Student: A lysine on a strand, close to the glutamates of a helix, marks one patch of the FMN dependent NADH:quinone oxidoreductase from Pseudomonadota. What does this target want from a nanobody?

The target sequence is: MTNPNTILRIEASARKTGSVSRELTSKVIDHLASETAILVKERDVSEGLPFVDEEWVGSNFTPADARSETQKAKLALSDSLIEELLEADTLVIGTPIYNFGIPATLKAWIDMVARVGVTFKYTENGPVGLLQGKRAIVLVASGGTPVGSDIDFATPYLRQALKFIGISDVTFVAADAMGQDSNEKITAAKEEIELLKVA

The starting nanobody is: EVQLVESGGGVVQPGRSLRLSCAASGFHNQIPAGSWVRQAPGKGLEWIGDIFMPWSTFYNPSLKSLVTISRDDSTNTLYLQMNSLRAEDTAIYYCAKSTKIDAAPVMLWGKGTLVTVSS

Modelled complex:
């Protein structure tokens, strides 16, 4: 078996049907598959993940060789999510804008993958992301929030959060502010997707 | 050297069940994680599911009701249980594992085992 380009498809839309962001991620997957051999692994966060709590935070900041069995168990889901990240060459993230930000369920995923000594580390000059060689393509849908506007707190947050763990190659494709022109916005987003480079 | 060897493939009739095995050799420690992937004739790769630690399995949503991934740490073996097999389940079945965490990932793949579902 040759090594395929591994894609982690992350879905955050609360809608399972009729979701523009899910439609756009499907379009990206189809485009990448037409260009090269891919393996797609799926992580749908829309049904929720546990929120980090005091014990989780304490476990994260405990050195790996000092953790109790209870602390290892507390981090087990996070370890699994990070393995998905480490295996992936490309993240394809589909998200709506909810209340000017990312969905709470996608934020829970970000909290679970921000691990000290694994995805970032502290240095004398501040935190440094540890993931290398990864690309993210983010498909954003919104009704009332133009992407890049003063009320968009979703896309700048995602760019920063991904950079924090070492993913600086981030492309956003949006179907945003979809009042009565939603078909035009979706079509334009799909045309932009057709121009994405594979590598 | 680390190797993954799939077994248990063959010709089965529709509606039957089949369990595939992935034996890991060359490890000094138990395998903590692994993946099952399949490829039908003329199709792309299809991810079936992952197993991480004894309590964490994640499945392709389209296959979740049809498959179960399990492990036996005493024999360092991963299993794929498939139920109610259909002709569309005909494929080469692979197990796979990423071999590195902090470098560019290199996937270790088995040679695959062929499952043919045919009446």

Tutor: Every structure and binding outcome here is a computed prediction, and none is measured in an experiment. Numbering runs sequentially along each chain, without an antibody scheme.

Student: The first round changes the binder's CDR1, S to E at position 35. Is that tolerated without loss of predicted affinity?

Tutor: The starting design has no reliable pose, so S35 has no partners to name. No, predicted affinity drops. The variant cannot be placed reliably either, and contacts do not explain the loss.

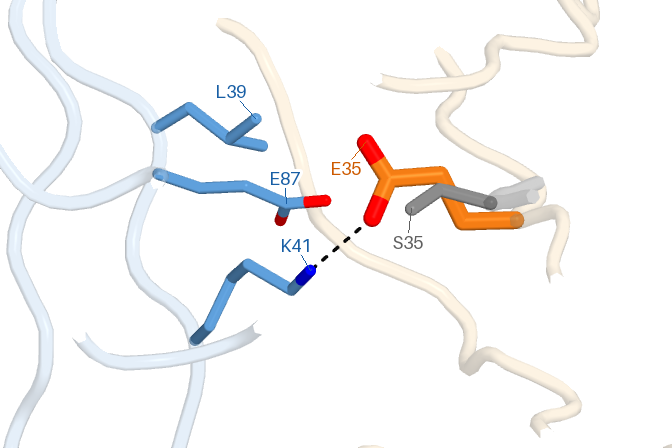
S to E at binder position 35, with the old side chain gray, the new one orange and target L39, K41 and E87 blue. Only one of the repeated predictions is pictured each time, with dashes for its possible hydrogen bonds; the discussion ignores those that don't recur across predictions.

Student: Which direction does affinity move with S to I at position 35, replacing the same serine?

Tutor: Downward, in the prediction. The pose stays uncertain, so we learn only that neither an acidic nor a branched hydrophobic replacement improves on serine.

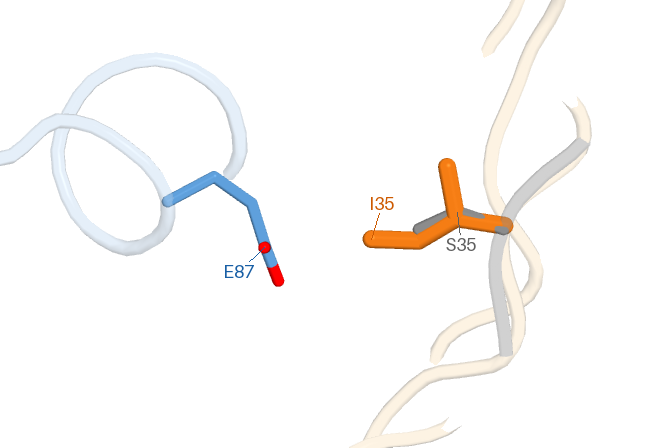
S to I at position 35 near target E87, with the old binder laid onto the new pose.

Student: How does M to S at position 107, in CDR3, alter the way the binder recognises the target?

Tutor: M107 has no trustworthy contacts in the starting design. Predicted recognition worsens. Serine removes a long hydrophobic side chain, but without a settled pose the cause is unclear.

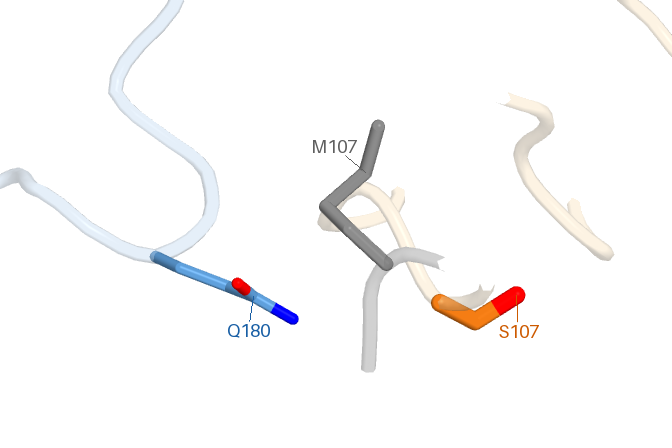
M to S at position 107 near target Q180, with the old binder laid onto the new pose.

Student: Is M to E at position 107 tolerated in place of that same methionine?

Tutor: No, computed affinity falls. Glutamate keeps much of the length and adds a charge, but there are still no dependable contacts to interpret.

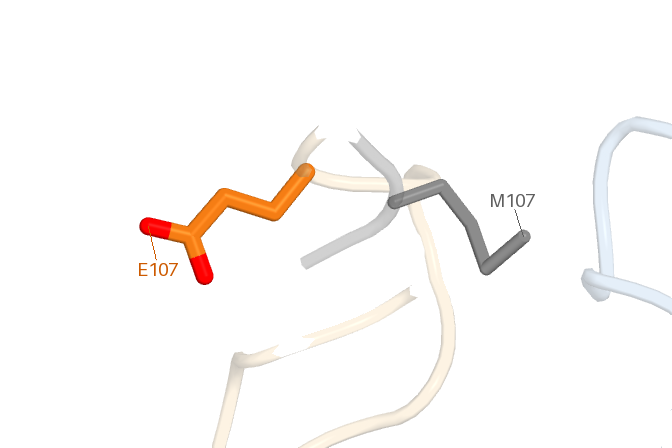
M to E at position 107, with the old binder laid onto the new pose and no target residue close enough to draw.

Student: Which way does affinity go with S to H at position 98, also in CDR3?

Tutor: S98 likewise has no assignable partner. Predicted affinity goes down, and the placement remains too doubtful to say why. The starting design is still the baseline.

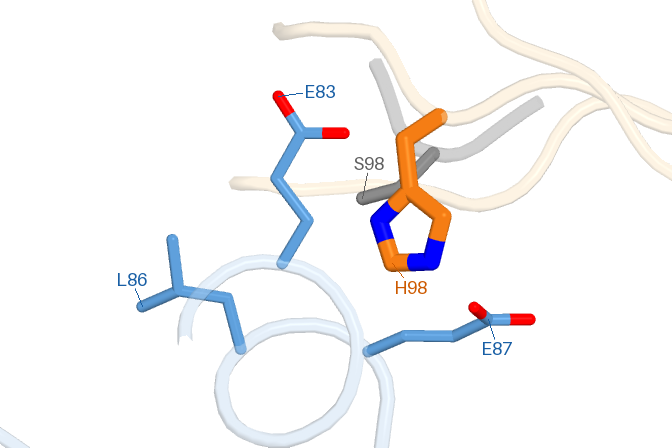
S to H at position 98, with target E83, L86 and E87.

Student: What does S to L at position 56, in CDR2, do to recognition?

Tutor: S56 starts without any reliable contact. Predicted recognition improves greatly. The binder now has a defined pose, with L56 resting against the target's helical residues A76 and L77. Leucine probably offers these nonpolar side chains a surface that small, polar serine cannot. This change enters the baseline.

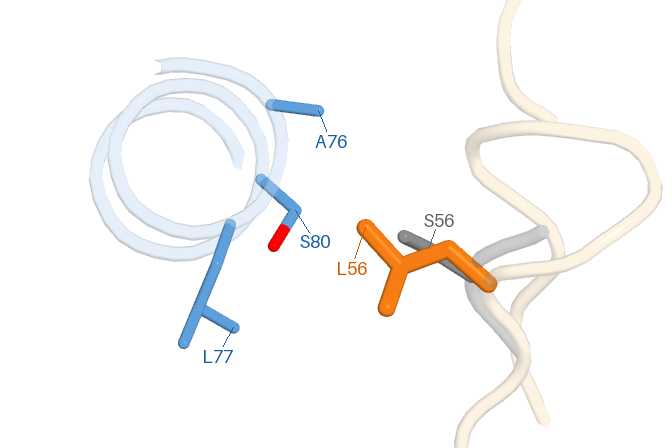
S to L at position 56, with target A76, L77 and S80.

Student: On that baseline, is P to F at position 105, in CDR3, tolerated?

Tutor: P105 makes no consistent contact with the target. No, predicted affinity falls sharply, even though F105 lies against target L86. Proline restricts the backbone, so it may hold the loop in a shape worth more than the added contact.

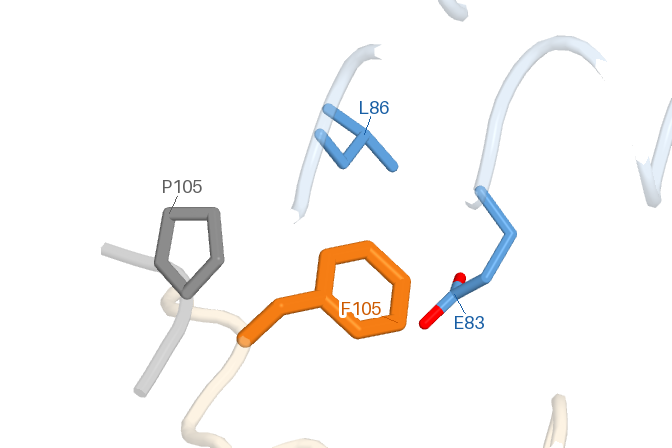
P to F at position 105, with target E83 and L86.

Student: Where does affinity move with S to H at position 98, now that the binder carries L56?

Tutor: In this baseline S98 forms a hydrogen bond with target E83. Modelled affinity moves steeply downward. H98 presses against target E83 and E87 without that bond, and the pose shifts. The ring is probably too bulky for a spot where a small hydroxyl meets the carboxylate.

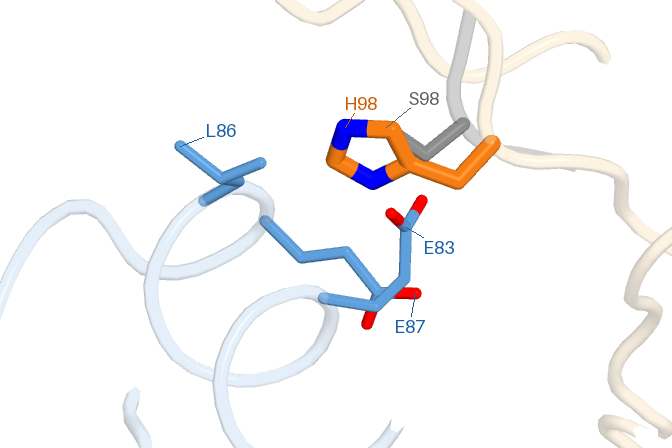
S to H at position 98, with target E83, L86 and E87.

Student: How does F to L at position 58, in CDR2, affect recognition?

Tutor: F58 sits against target R43, L77 and S80. Predicted recognition becomes much worse, and the binder loses its defined pose. Leucine may fail to reproduce the ring's packing while offering no polar interaction in return.

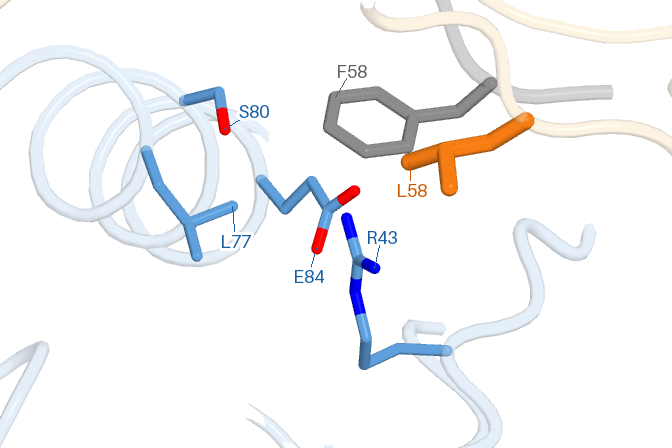
F to L at position 58, with target R43, L77, S80 and E84.

Student: Does the binder tolerate F to V at position 52, in the same loop?

Tutor: F52 covers A76, D79 and S80 on the target helix. No, the predicted loss of affinity is large. No dependable pose remains, perhaps because valine is too short to span that stretch of helix.

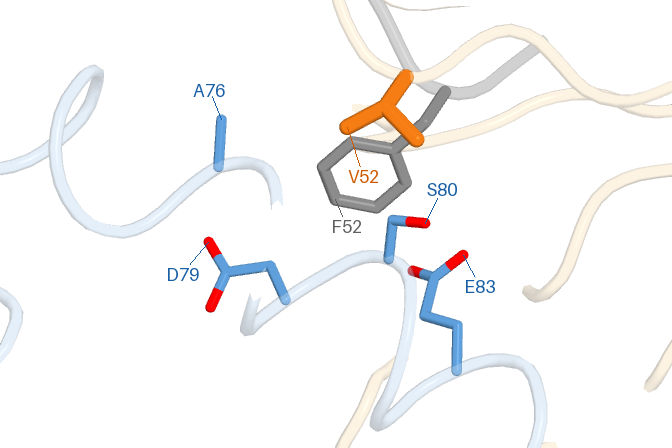
F to V at position 52, with target A76, D79, S80 and E83.

Student: Which direction does affinity take with F to I at position 52, replacing the same ring over target A76, D79 and S80?

Tutor: Far downward, by prediction, and again the placement is uncertain. One more carbon than valine is no remedy. Both replacements are hydrophobic, which suggests that the size or flat shape of phenylalanine matters.

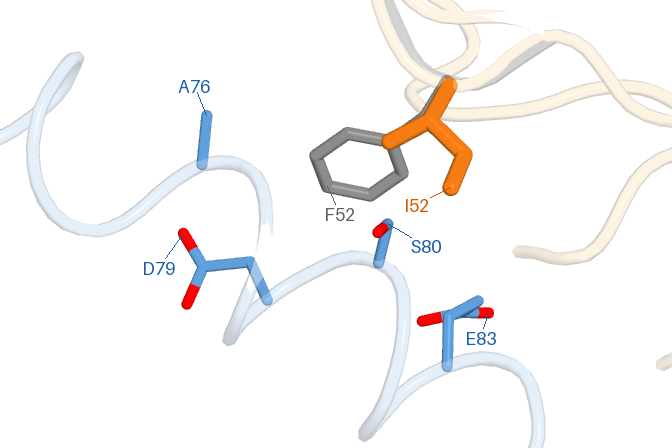
F to I at position 52 near target A76, D79, S80 and E83, with the variant laid onto the earlier pose.

Student: How does L to Y at position 56 alter recognition?

Tutor: L56 touches target A76 and L77. Computed recognition worsens greatly. Y56 reaches the same residues, but across the interface binder M107 loses contact with target E87. The larger ring may disturb how the binder sits, so leucine seems a better fit than either serine or tyrosine.

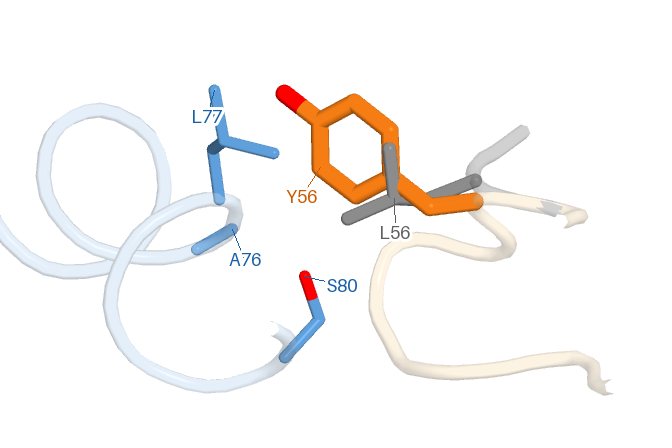
L to Y at position 56, with target A76, L77 and S80.

Student: Is F to M at position 58 tolerated without losing affinity?

Tutor: The baseline still has F58 against target R43, L77 and S80. No, predicted affinity declines, though less than with leucine. M58 keeps only the contact with R43, so it appears to give up the helix and gain nothing.

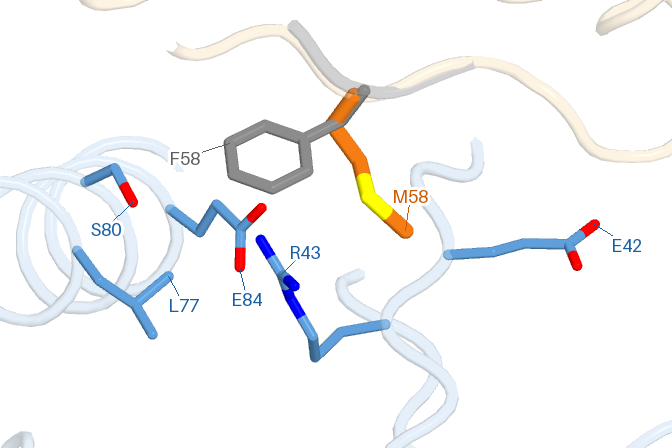
F to M at position 58, with target E42, R43, L77, S80 and E84.

Student: Which way does affinity move with F to N at position 58, again replacing the ring that meets target R43, L77 and S80?

Tutor: Upward, in the prediction. N58 stays against target R43 and forms hydrogen bonds with E84 and the backbone of E42. Its amide can both donate and accept such bonds, which probably repays the lost packing as leucine and methionine cannot. The baseline now carries N58 alongside L56.

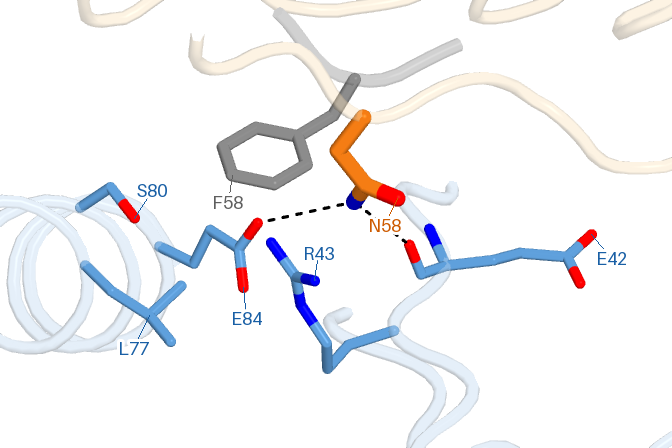
F to N at position 58, with target E42, R43, L77, S80 and E84.

Student: What happens to recognition with P to H at position 105?

Tutor: P105 only grazes target L86 in this baseline. Predicted recognition worsens severely, and the pose becomes unreliable. As with phenylalanine, so faint a contact hardly explains the loss. An altered loop shape or the added bulk is more plausible.

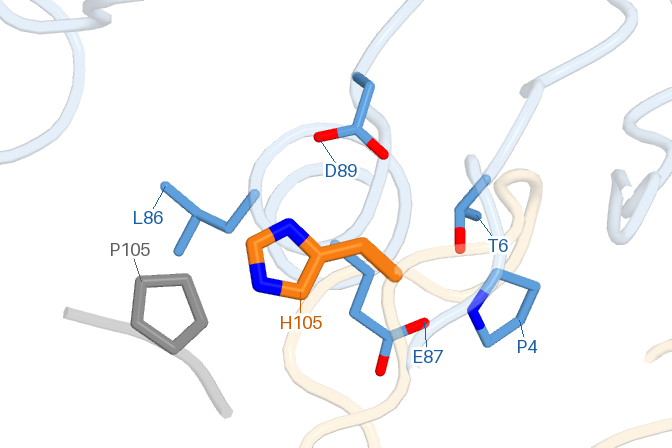
P to H at position 105 near target P4, T6, L86, E87 and D89, with the variant laid onto the earlier pose.

Student: Which design comes out best overall?

Tutor: The one combining S to L at position 56 with F to N at position 58. Its predicted binding is far better than the starting design's, and its interface is modelled with confidence.

Its sequence is: EVQLVESGGGVVQPGRSLRLSCAASGFHNQIPAGSWVRQAPGKGLEWIGDIFMPWLTNYNPSLKSLVTISRDDSTNTLYLQMNSLRAEDTAIYYCAKSTKIDAAPVMLWGKGTLVTVSS

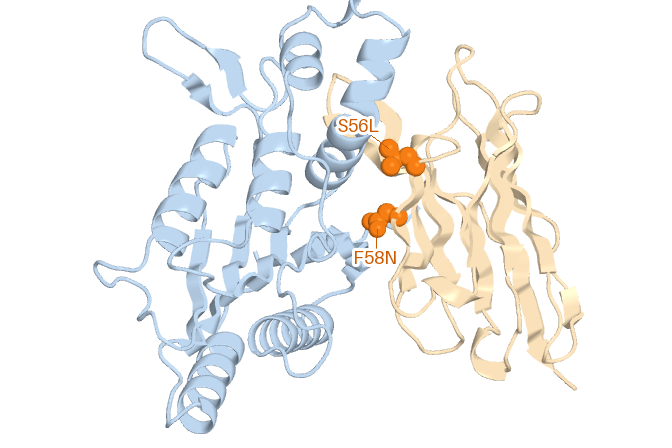
The whole final complex, with the target pale blue, the binder pale orange and the changed side chains L56 and N58 as orange spheres.

Student: So what does this target want from a binder?

Tutor: In the final model, the strand lysine, target K41, forms a salt bridge with binder D50 and a hydrogen bond with binder S35, although D50 also lies near the like charges of target E84 and E87. The binder's framework adds packing: V37, L45 and W109 share a patch made of target M1, P4 and L39, while W47 meets target K41 and E42, and P61 meets E42. No round tests D50 or those framework residues.

Along the target helix, the predictions favor the binder's aromatic F52 over A76, D79 and S80, and its medium-sized hydrophobic L56 on A76 and L77, with W55 also touching A76. Between strand and helix they favor an amide at binder position 58, bonding to target E42 and E84. In CDR3 they favor a small hydroxyl at 98 facing target E83, and proline at 105.

They disfavor smaller branched residues at binder position 52, tyrosine at 56, leucine or methionine at 58, histidine at 98 and aromatic rings at 105. They also favor keeping binder S35 and M107, the latter against target E87, though that advice is less certain because those changes come before the binder has a reliable pose.